A lysine stood on one strand of the target, a Rieske (2Fe-2S) domain protein from Metallosphaera, offering a binder both a positive charge and a long hydrocarbon stem. Around it lay valines and leucines, with a mixture of charged and nonpolar side chains on the other strands of the site.

Target sequence: MSREVEFFEVKGYPLMIFRDEGKERIWLAGCPHKRRPLSNSQVSGKVIRCPFHGAEFDLSSGRLVKPPDSKTPCPNDCSLVEVKLVNGEPLFSREPFVPSLPRKE

The binder was a nanobody, which began as: EVQLVESGGGLVQAGGSLRLSCAASGFTVSDYTMYWYRQAPGKQRVVVASILTVGFKTYSNSVKGRFTISRDNAKNTVYLQMNSLKPEDTAVYYCARDTGTFGSDDHHWGQGTQVTVSS

Predicted structure:
Amino acid sequence: MSREVEFFEVKGYPLMIFRDEGKERIWLAGCPHKRRPLSNSQVSGKVIRCPFHGAEFDLSSGRLVKPPDSKTPCPNDCSLVEVKLVNGEPLFSREPFVPSLPRKE
Amino acid sequence: EVQLVESGGGLVQAGGSLRLSCAASGFTVSDYTMYWYRQAPGKQRVVVASILTVGFKTYSNSVKGRFTISRDNAKNTVYLQMNSLKPEDTAVYYCARDTGTFGSDDHHWGQGTQVTVSS
Repeated sequence: MSREVEFFEVKGYPLMIFRDEGKERIWLAGCPHKRRPLSNSQVSGKVIRCPFHGAEFDLSSGRLVKPPDSKTPCPNDCSLVEVKLVNGEPLFSREPFVPSLPRKE
Repeated sequence: EVQLVESGGGLVQAGGSLRLSCAASGFTVSDYTMYWYRQAPGKQRVVVASILTVGFKTYSNSVKGRFTISRDNAKNTVYLQMNSLKPEDTAVYYCARDTGTFGSDDHHWGQGTQVTVSS
């Protein structure tokens, strides 16, 4: 199997790189649902599962393939943010965020 | 104008080594993600190795521990050091540069260099 996910950081953004036989993609390692980290997420085949509310994303396309189990709905564009690195700078397919753990109440 | 010219391919016996070179012009190799792809006869072109602008390197599972990607910024050149070659490494090897286009595998491609590994 030639697929793998590796995590790294550039300019304060956690990133993940996914390789399938014909593709290599870099994603922001953050779940768009509630902006939680994906760095400790379960990966099965080409699907990554957010551990906080169970949203699942296809790592080839970034698309949501299983909605979160949460009363808070996903935002309208609930997909992984794609990243390109140019001149040592991360470029994002849409507005990025820095993922955070839930705050204690 | 972006140009990529591969060299260093050839015929080598199994267990041998080759070093491929990719001379780039029209851009600086350290400013973009650079790739080596390969295409075996009758197969699709697949990524073998990449080097990101920040120096992070990736490899396909089939070449990890045997192949090393590197770059020489003074020569504007990317290399693929291939050790412990196997007949299944036989392919046309392509240098590629990321175009920065999201959702696409469109790259700038070189013309390719043939590597043939005999048993």

Residues are numbered sequentially along each chain, without an antibody scheme. The binder's CDR3 met that lysine, target K84, while CDR2 lay against a nonpolar patch including target F8, I26 and L85, and CDR1 touched target V86 and N87. Each candidate carried one substitution and was compared with the working design, the best binder up to that point. All structures and binding effects were computed, so experiments might tell a different story.

## Candidate 1: D98Y

With D98Y in CDR3, predicted affinity fell sharply. The aspartate had rested against target K84 and formed a salt bridge with it, whereas the tyrosine variant could not be placed reliably. Loss of the charge, the bulk of the ring, or both may have been responsible.

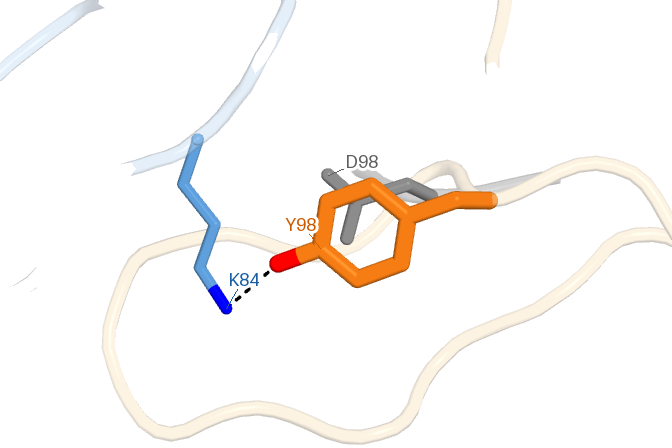
D98Y beside target K84, with the old side chain gray, the new one orange and the target blue. The close-ups each come from a single predicted structure, whose polar contacts are dashed; the discussion ignores those that don't recur across predictions.

## Candidate 2: Y59F

Y59F in CDR2 was predicted to be neutral. The tyrosine had only grazed target E4 and R19, and phenylalanine still brushed R19, so the hydroxyl appeared to contribute little. The starting sequence remained the working design.

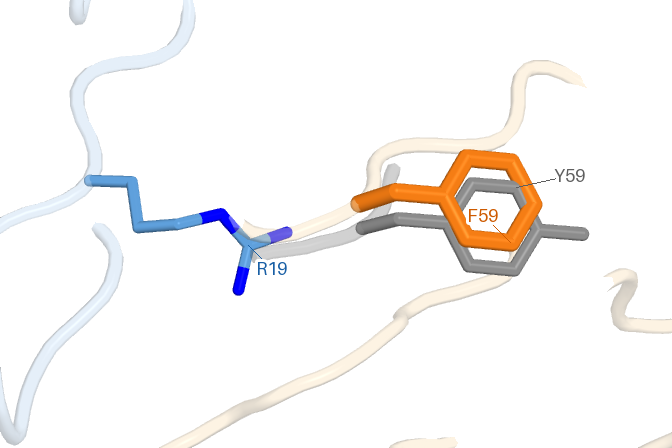
Y59F shown with target R19.

## Candidate 3: V54F

Predicted affinity held steady with V54F in CDR2. Valine had lain against target V10, and the larger ring reached target F8 as well, while binder N61 gained hydrogen bonds to target E4. There seemed to be room for a bigger nonpolar group, but no reward for supplying one.

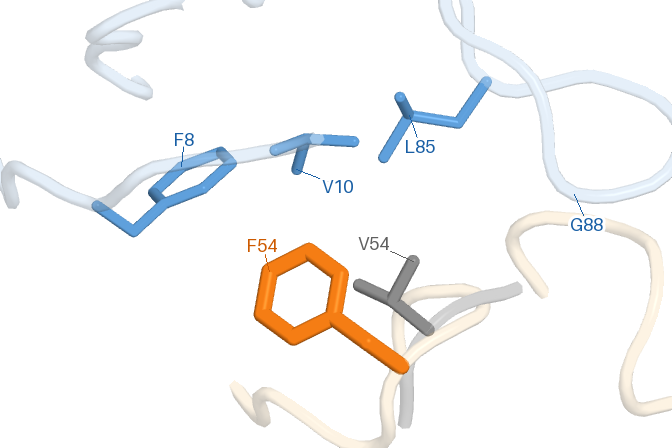
V54F among target F8, V10, L85 and G88.

## Candidate 4: L52Y

The CDR2 substitution L52Y was predicted to be tolerated, with no gain. Leucine had nestled against target F8, I26 and L85. Tyrosine exchanged F8 for target I17 and hydrogen-bonded to target E24, which lost its contact with binder Y35. These and other small shifts may have offset one another.

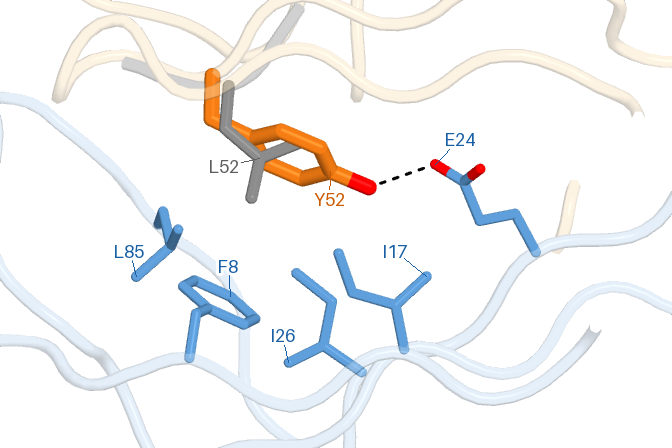
L52Y with target F8, I17, E24, I26 and L85.

## Candidate 5: S50N

S50N in CDR2 was predicted to be strongly deleterious. Serine had made a hydrogen bond to target E24, and with asparagine no dependable binding arrangement emerged. Because an amide can also donate hydrogen bonds, the likely difficulty was its greater size or different geometry.

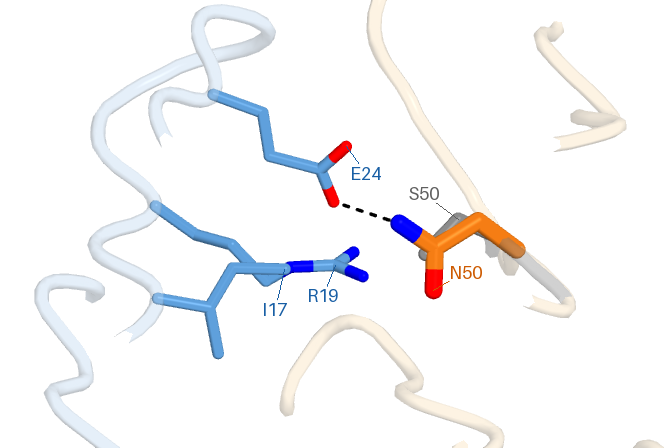
S50N near target I17, R19 and E24.

## Candidate 6: T101D

For T101D in CDR3, the predicted effect was negligible. Both side chains only skimmed target K84, and the new carboxylate formed no salt bridge. Contact with target V86 passed from binder Y32 to binder T53. Simply putting an acid near a lysine was apparently not enough.

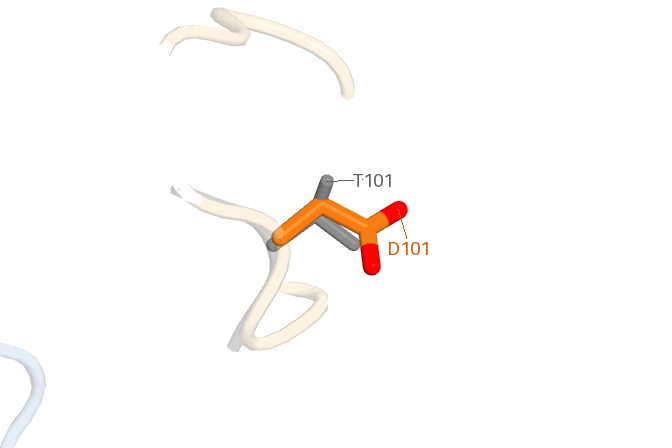
T101D, with no target residue close enough to draw.

## Candidate 7: S50Y

Predicted affinity fell steeply with S50Y in CDR2. Where serine had bonded to target E24, tyrosine left the complex without a credible pose, despite also carrying a hydroxyl. Together with the asparagine result, this suggested that the position needed a very small side chain.

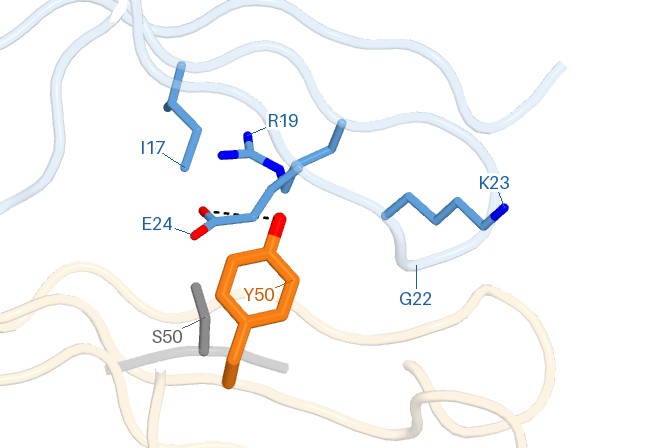
S50Y with target I17, R19, G22, K23 and E24.

## Candidate 8: Y32A

Y32A in CDR1 left predicted affinity essentially unchanged. The ring had leaned on target V86, while alanine made no lasting contact with the target. That aromatic contact therefore seemed dispensable.

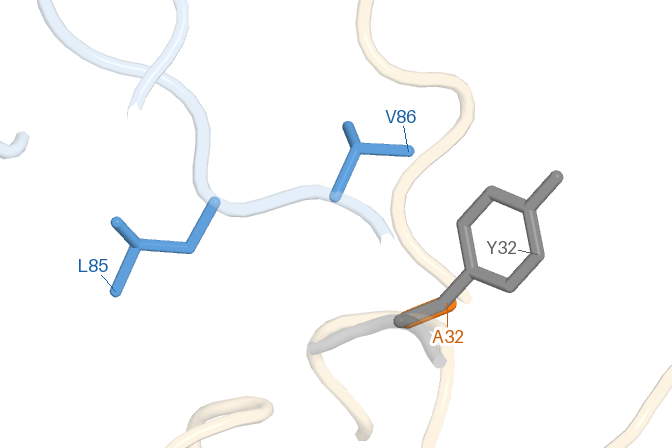
Y32A beside target L85 and V86.

## Candidate 9: D98E

With D98E in CDR3, predicted affinity rose. Glutamate kept the packing and salt bridge with target K84 and also reached target V86. In CDR1, binder D31 gained a backbone hydrogen bond with target G88, and binder Y32 met target N87. The extra methylene probably let the side chain cover more nonpolar surface while preserving the charge pair. This candidate became the working design.

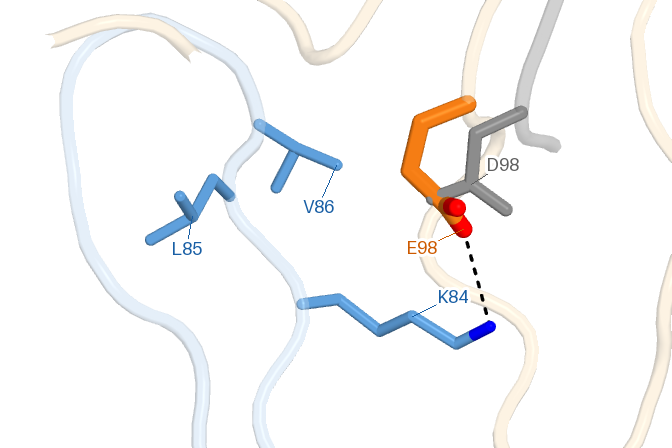
D98E with target K84, L85 and V86.

## Candidate 10: F56K

F56K in CDR2 was predicted to be beneficial. Phenylalanine had lain against target E6 without answering its negative charge. Lysine formed a salt bridge with that glutamate and also touched target F8, so a flexible hydrocarbon chain with a positive tip seemed to suit this mixed surface. The substitution joined D98E in the working design.

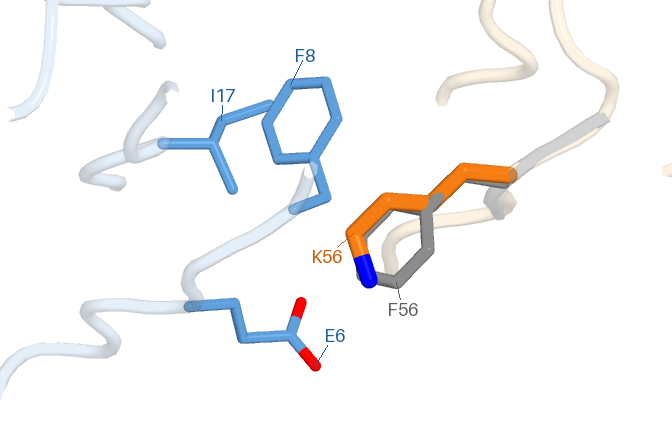
F56K near target E6, F8 and I17.

## Candidate 11: F102R

The predicted effect of F102R in CDR3 was strongly negative. Phenylalanine had sat among target E82, V83, K84, L91, F92 and S93, and the arginine variant had no trustworthy placement. A guanidinium group is costly to remove from water and was probably a poor replacement for a nonpolar ring, especially beside target K84.

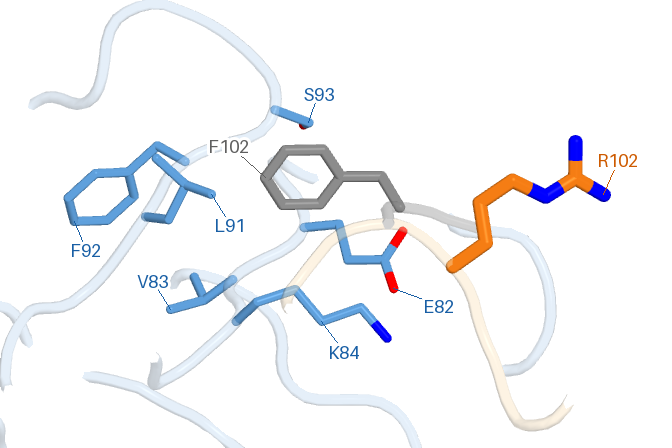
F102R laid onto the earlier design's pose, with target E82, V83, K84, L91, F92 and S93.

## Candidate 12: G103K

G103K in CDR3 was predicted to be neutral. The glycine backbone had hydrogen-bonded to target E82, whereas lysine found no steady partner. Elsewhere, binder T53 replaced binder D31 in bonding to target G88. The bond to E82 appeared either minor or readily compensated.

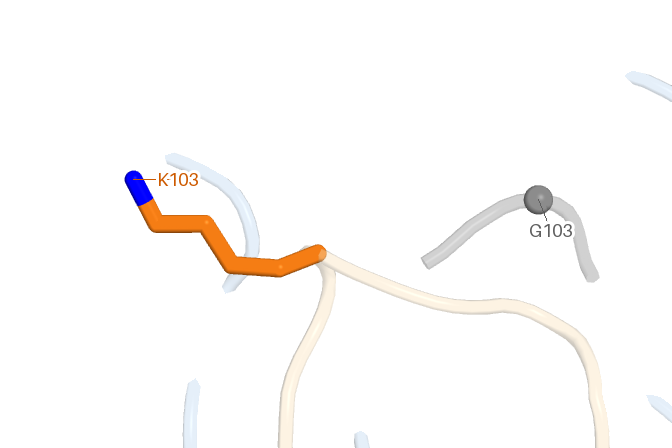
G103K, with the old binder laid onto the new pose and no target residue near enough to draw.

## Candidate 13: D105A

The CDR3 substitution D105A was predicted to be severely damaging. Aspartate had touched target K23 and formed a salt bridge with target R25, and alanine held on to neither. Some CDR1 contacts with target N87 and G88 also vanished, but they had done so with G103K too. Disengagement from the two basic residues was thus the likelier cause.

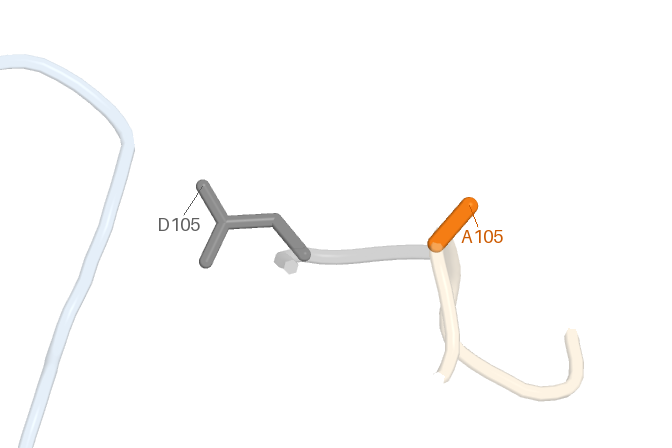
D105A, with the old binder laid onto the new pose and no target residue within drawing range.

## Candidate 14: G103P

Predicted affinity hardly moved with G103P in CDR3. Proline, like lysine, gave up the backbone bond to target E82, while binder S104 gained a hydrogen bond to target K84. Acceptance of so rigid a residue implied that the loop did not depend on glycine's flexibility here.

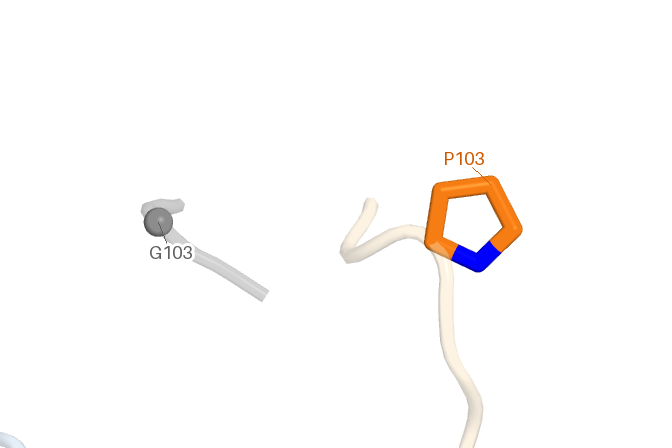
G103P, with the old binder laid onto the new pose and no target residue close enough to show.

## Candidate 15: T99Y

With T99Y in CDR3, predicted affinity fell a long way. Threonine had only brushed target V86, and tyrosine made no stable contact. The accompanying CDR1 losses had also appeared in neutral candidates, so the contacts did not explain the result. The large ring may have disturbed the shape of the loop.

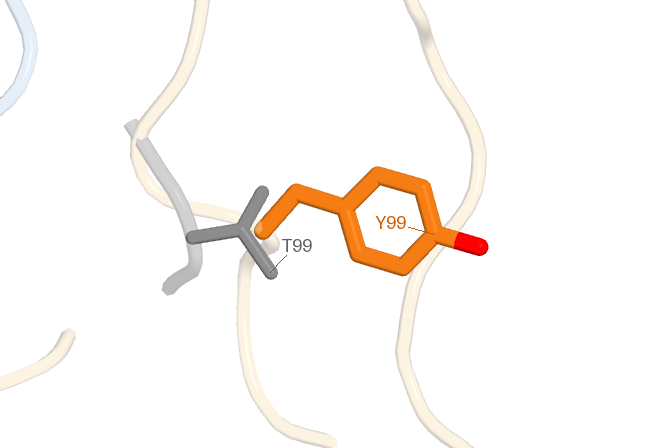
T99Y, with no target residue near enough to draw.

## Candidate 16: T53S

T53S in CDR2 had no appreciable predicted effect. Threonine had rested on target L85, while serine, lacking the methyl group, instead hydrogen-bonded to the backbone of target G88. Binder D31 lost its hold on that glycine, and the overall exchange seemed roughly even.

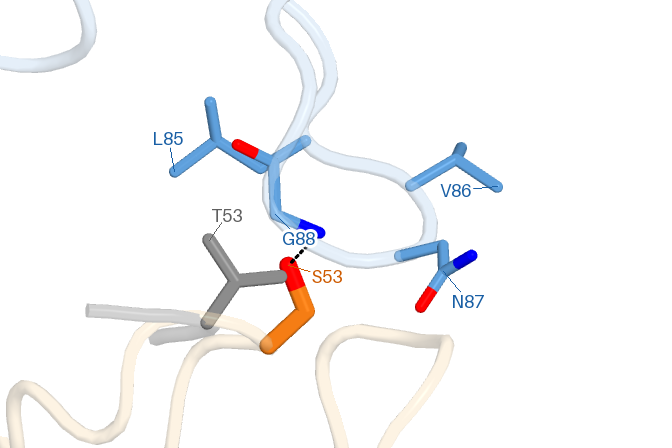
T53S beside target L85, V86, N87 and G88.

## Candidate 17: F102H

F102H in CDR3 was predicted to be highly deleterious. The broad contact of phenylalanine with target E82 to K84 and L91 to S93 gave way to a complex that could not be modelled with confidence. Histidine is aromatic but smaller and more polar. As with arginine, the missing property was probably nonpolar bulk.

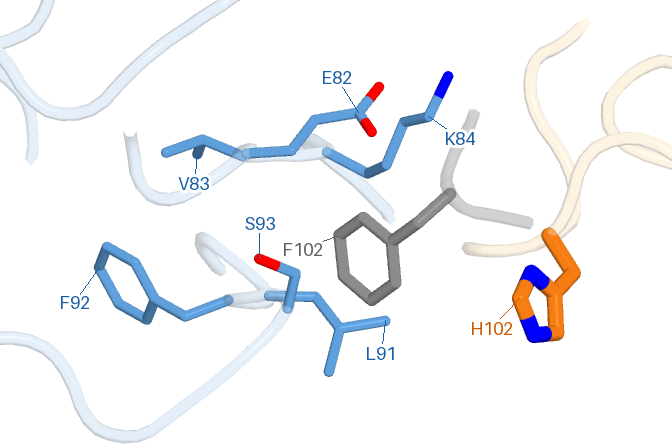
F102H laid onto the earlier design's pose, with target E82, V83, K84, L91, F92 and S93.

## Candidate 18: G100L

The CDR3 substitution G100L was predicted to be advantageous. Glycine had made only glancing contact with target K84, V86 and L91, whereas leucine settled against V86. Binder T53 also gained contact with target V86 and N87, although CDR1 gave up contacts with target V86 and G88. Covering the valine with a branched nonpolar side chain plausibly supplied the gain, and G100L entered the working design.

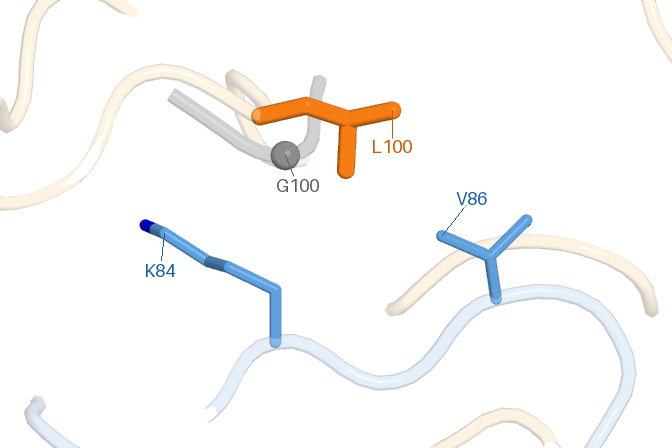
G100L with target K84 and V86.

## Candidate 19: D105Y

Predicted affinity stayed level with D105Y in CDR3. Tyrosine lost the salt bridge to target R25 but hydrogen-bonded to it and lay against both it and target K23. Set beside the alanine result, this suggested that engaging these residues mattered more than carrying a negative charge. The working design kept its aspartate.

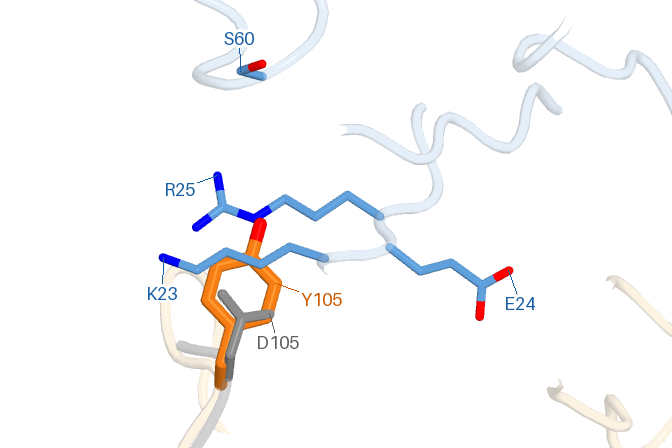
D105Y near target K23, E24, R25 and S60.

## The final design and what the target wanted

The best design combined D98E, F56K and G100L. Its predicted affinity was far above that of the starting nanobody, and its interface was modelled with confidence.

Final sequence: EVQLVESGGGLVQAGGSLRLSCAASGFTVSDYTMYWYRQAPGKQRVVVASILTVGKKTYSNSVKGRFTISRDNAKNTVYLQMNSLKPEDTAVYYCARETLTFGSDDHHWGQGTQVTVSS

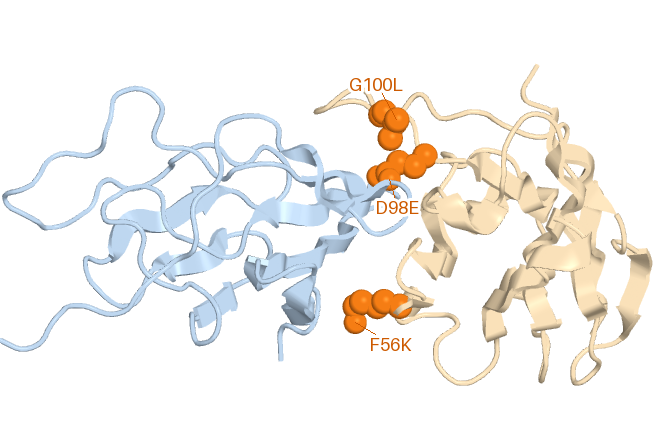
The whole final complex, with the target pale blue, the binder pale orange and the side chains that differ from the start as orange spheres.

In CDR3, the predictions favored glutamate at binder position 98 to pair with target K84, leucine at 100 to cover target V86, and phenylalanine at 102 against the strands bearing target K84 and L91. Position 105 needed a side chain able to engage target K23 and R25, and either aspartate or tyrosine served. In CDR2, they favored a small serine at 50 to bond with target E24 and lysine at 56 to pair with target E6. Binder positions 52 and 54 covered the nonpolar patch about equally well with the aliphatic and aromatic residues tried.

The substitutions at binder positions 32, 53, 59, 101 and 103 made little difference to predicted affinity, even when contacts shifted. The changes to avoid, according to the predictions, were larger residues at 50, tyrosine at 98 or 99, polar or charged replacements at 102, and trimming 105 to alanine.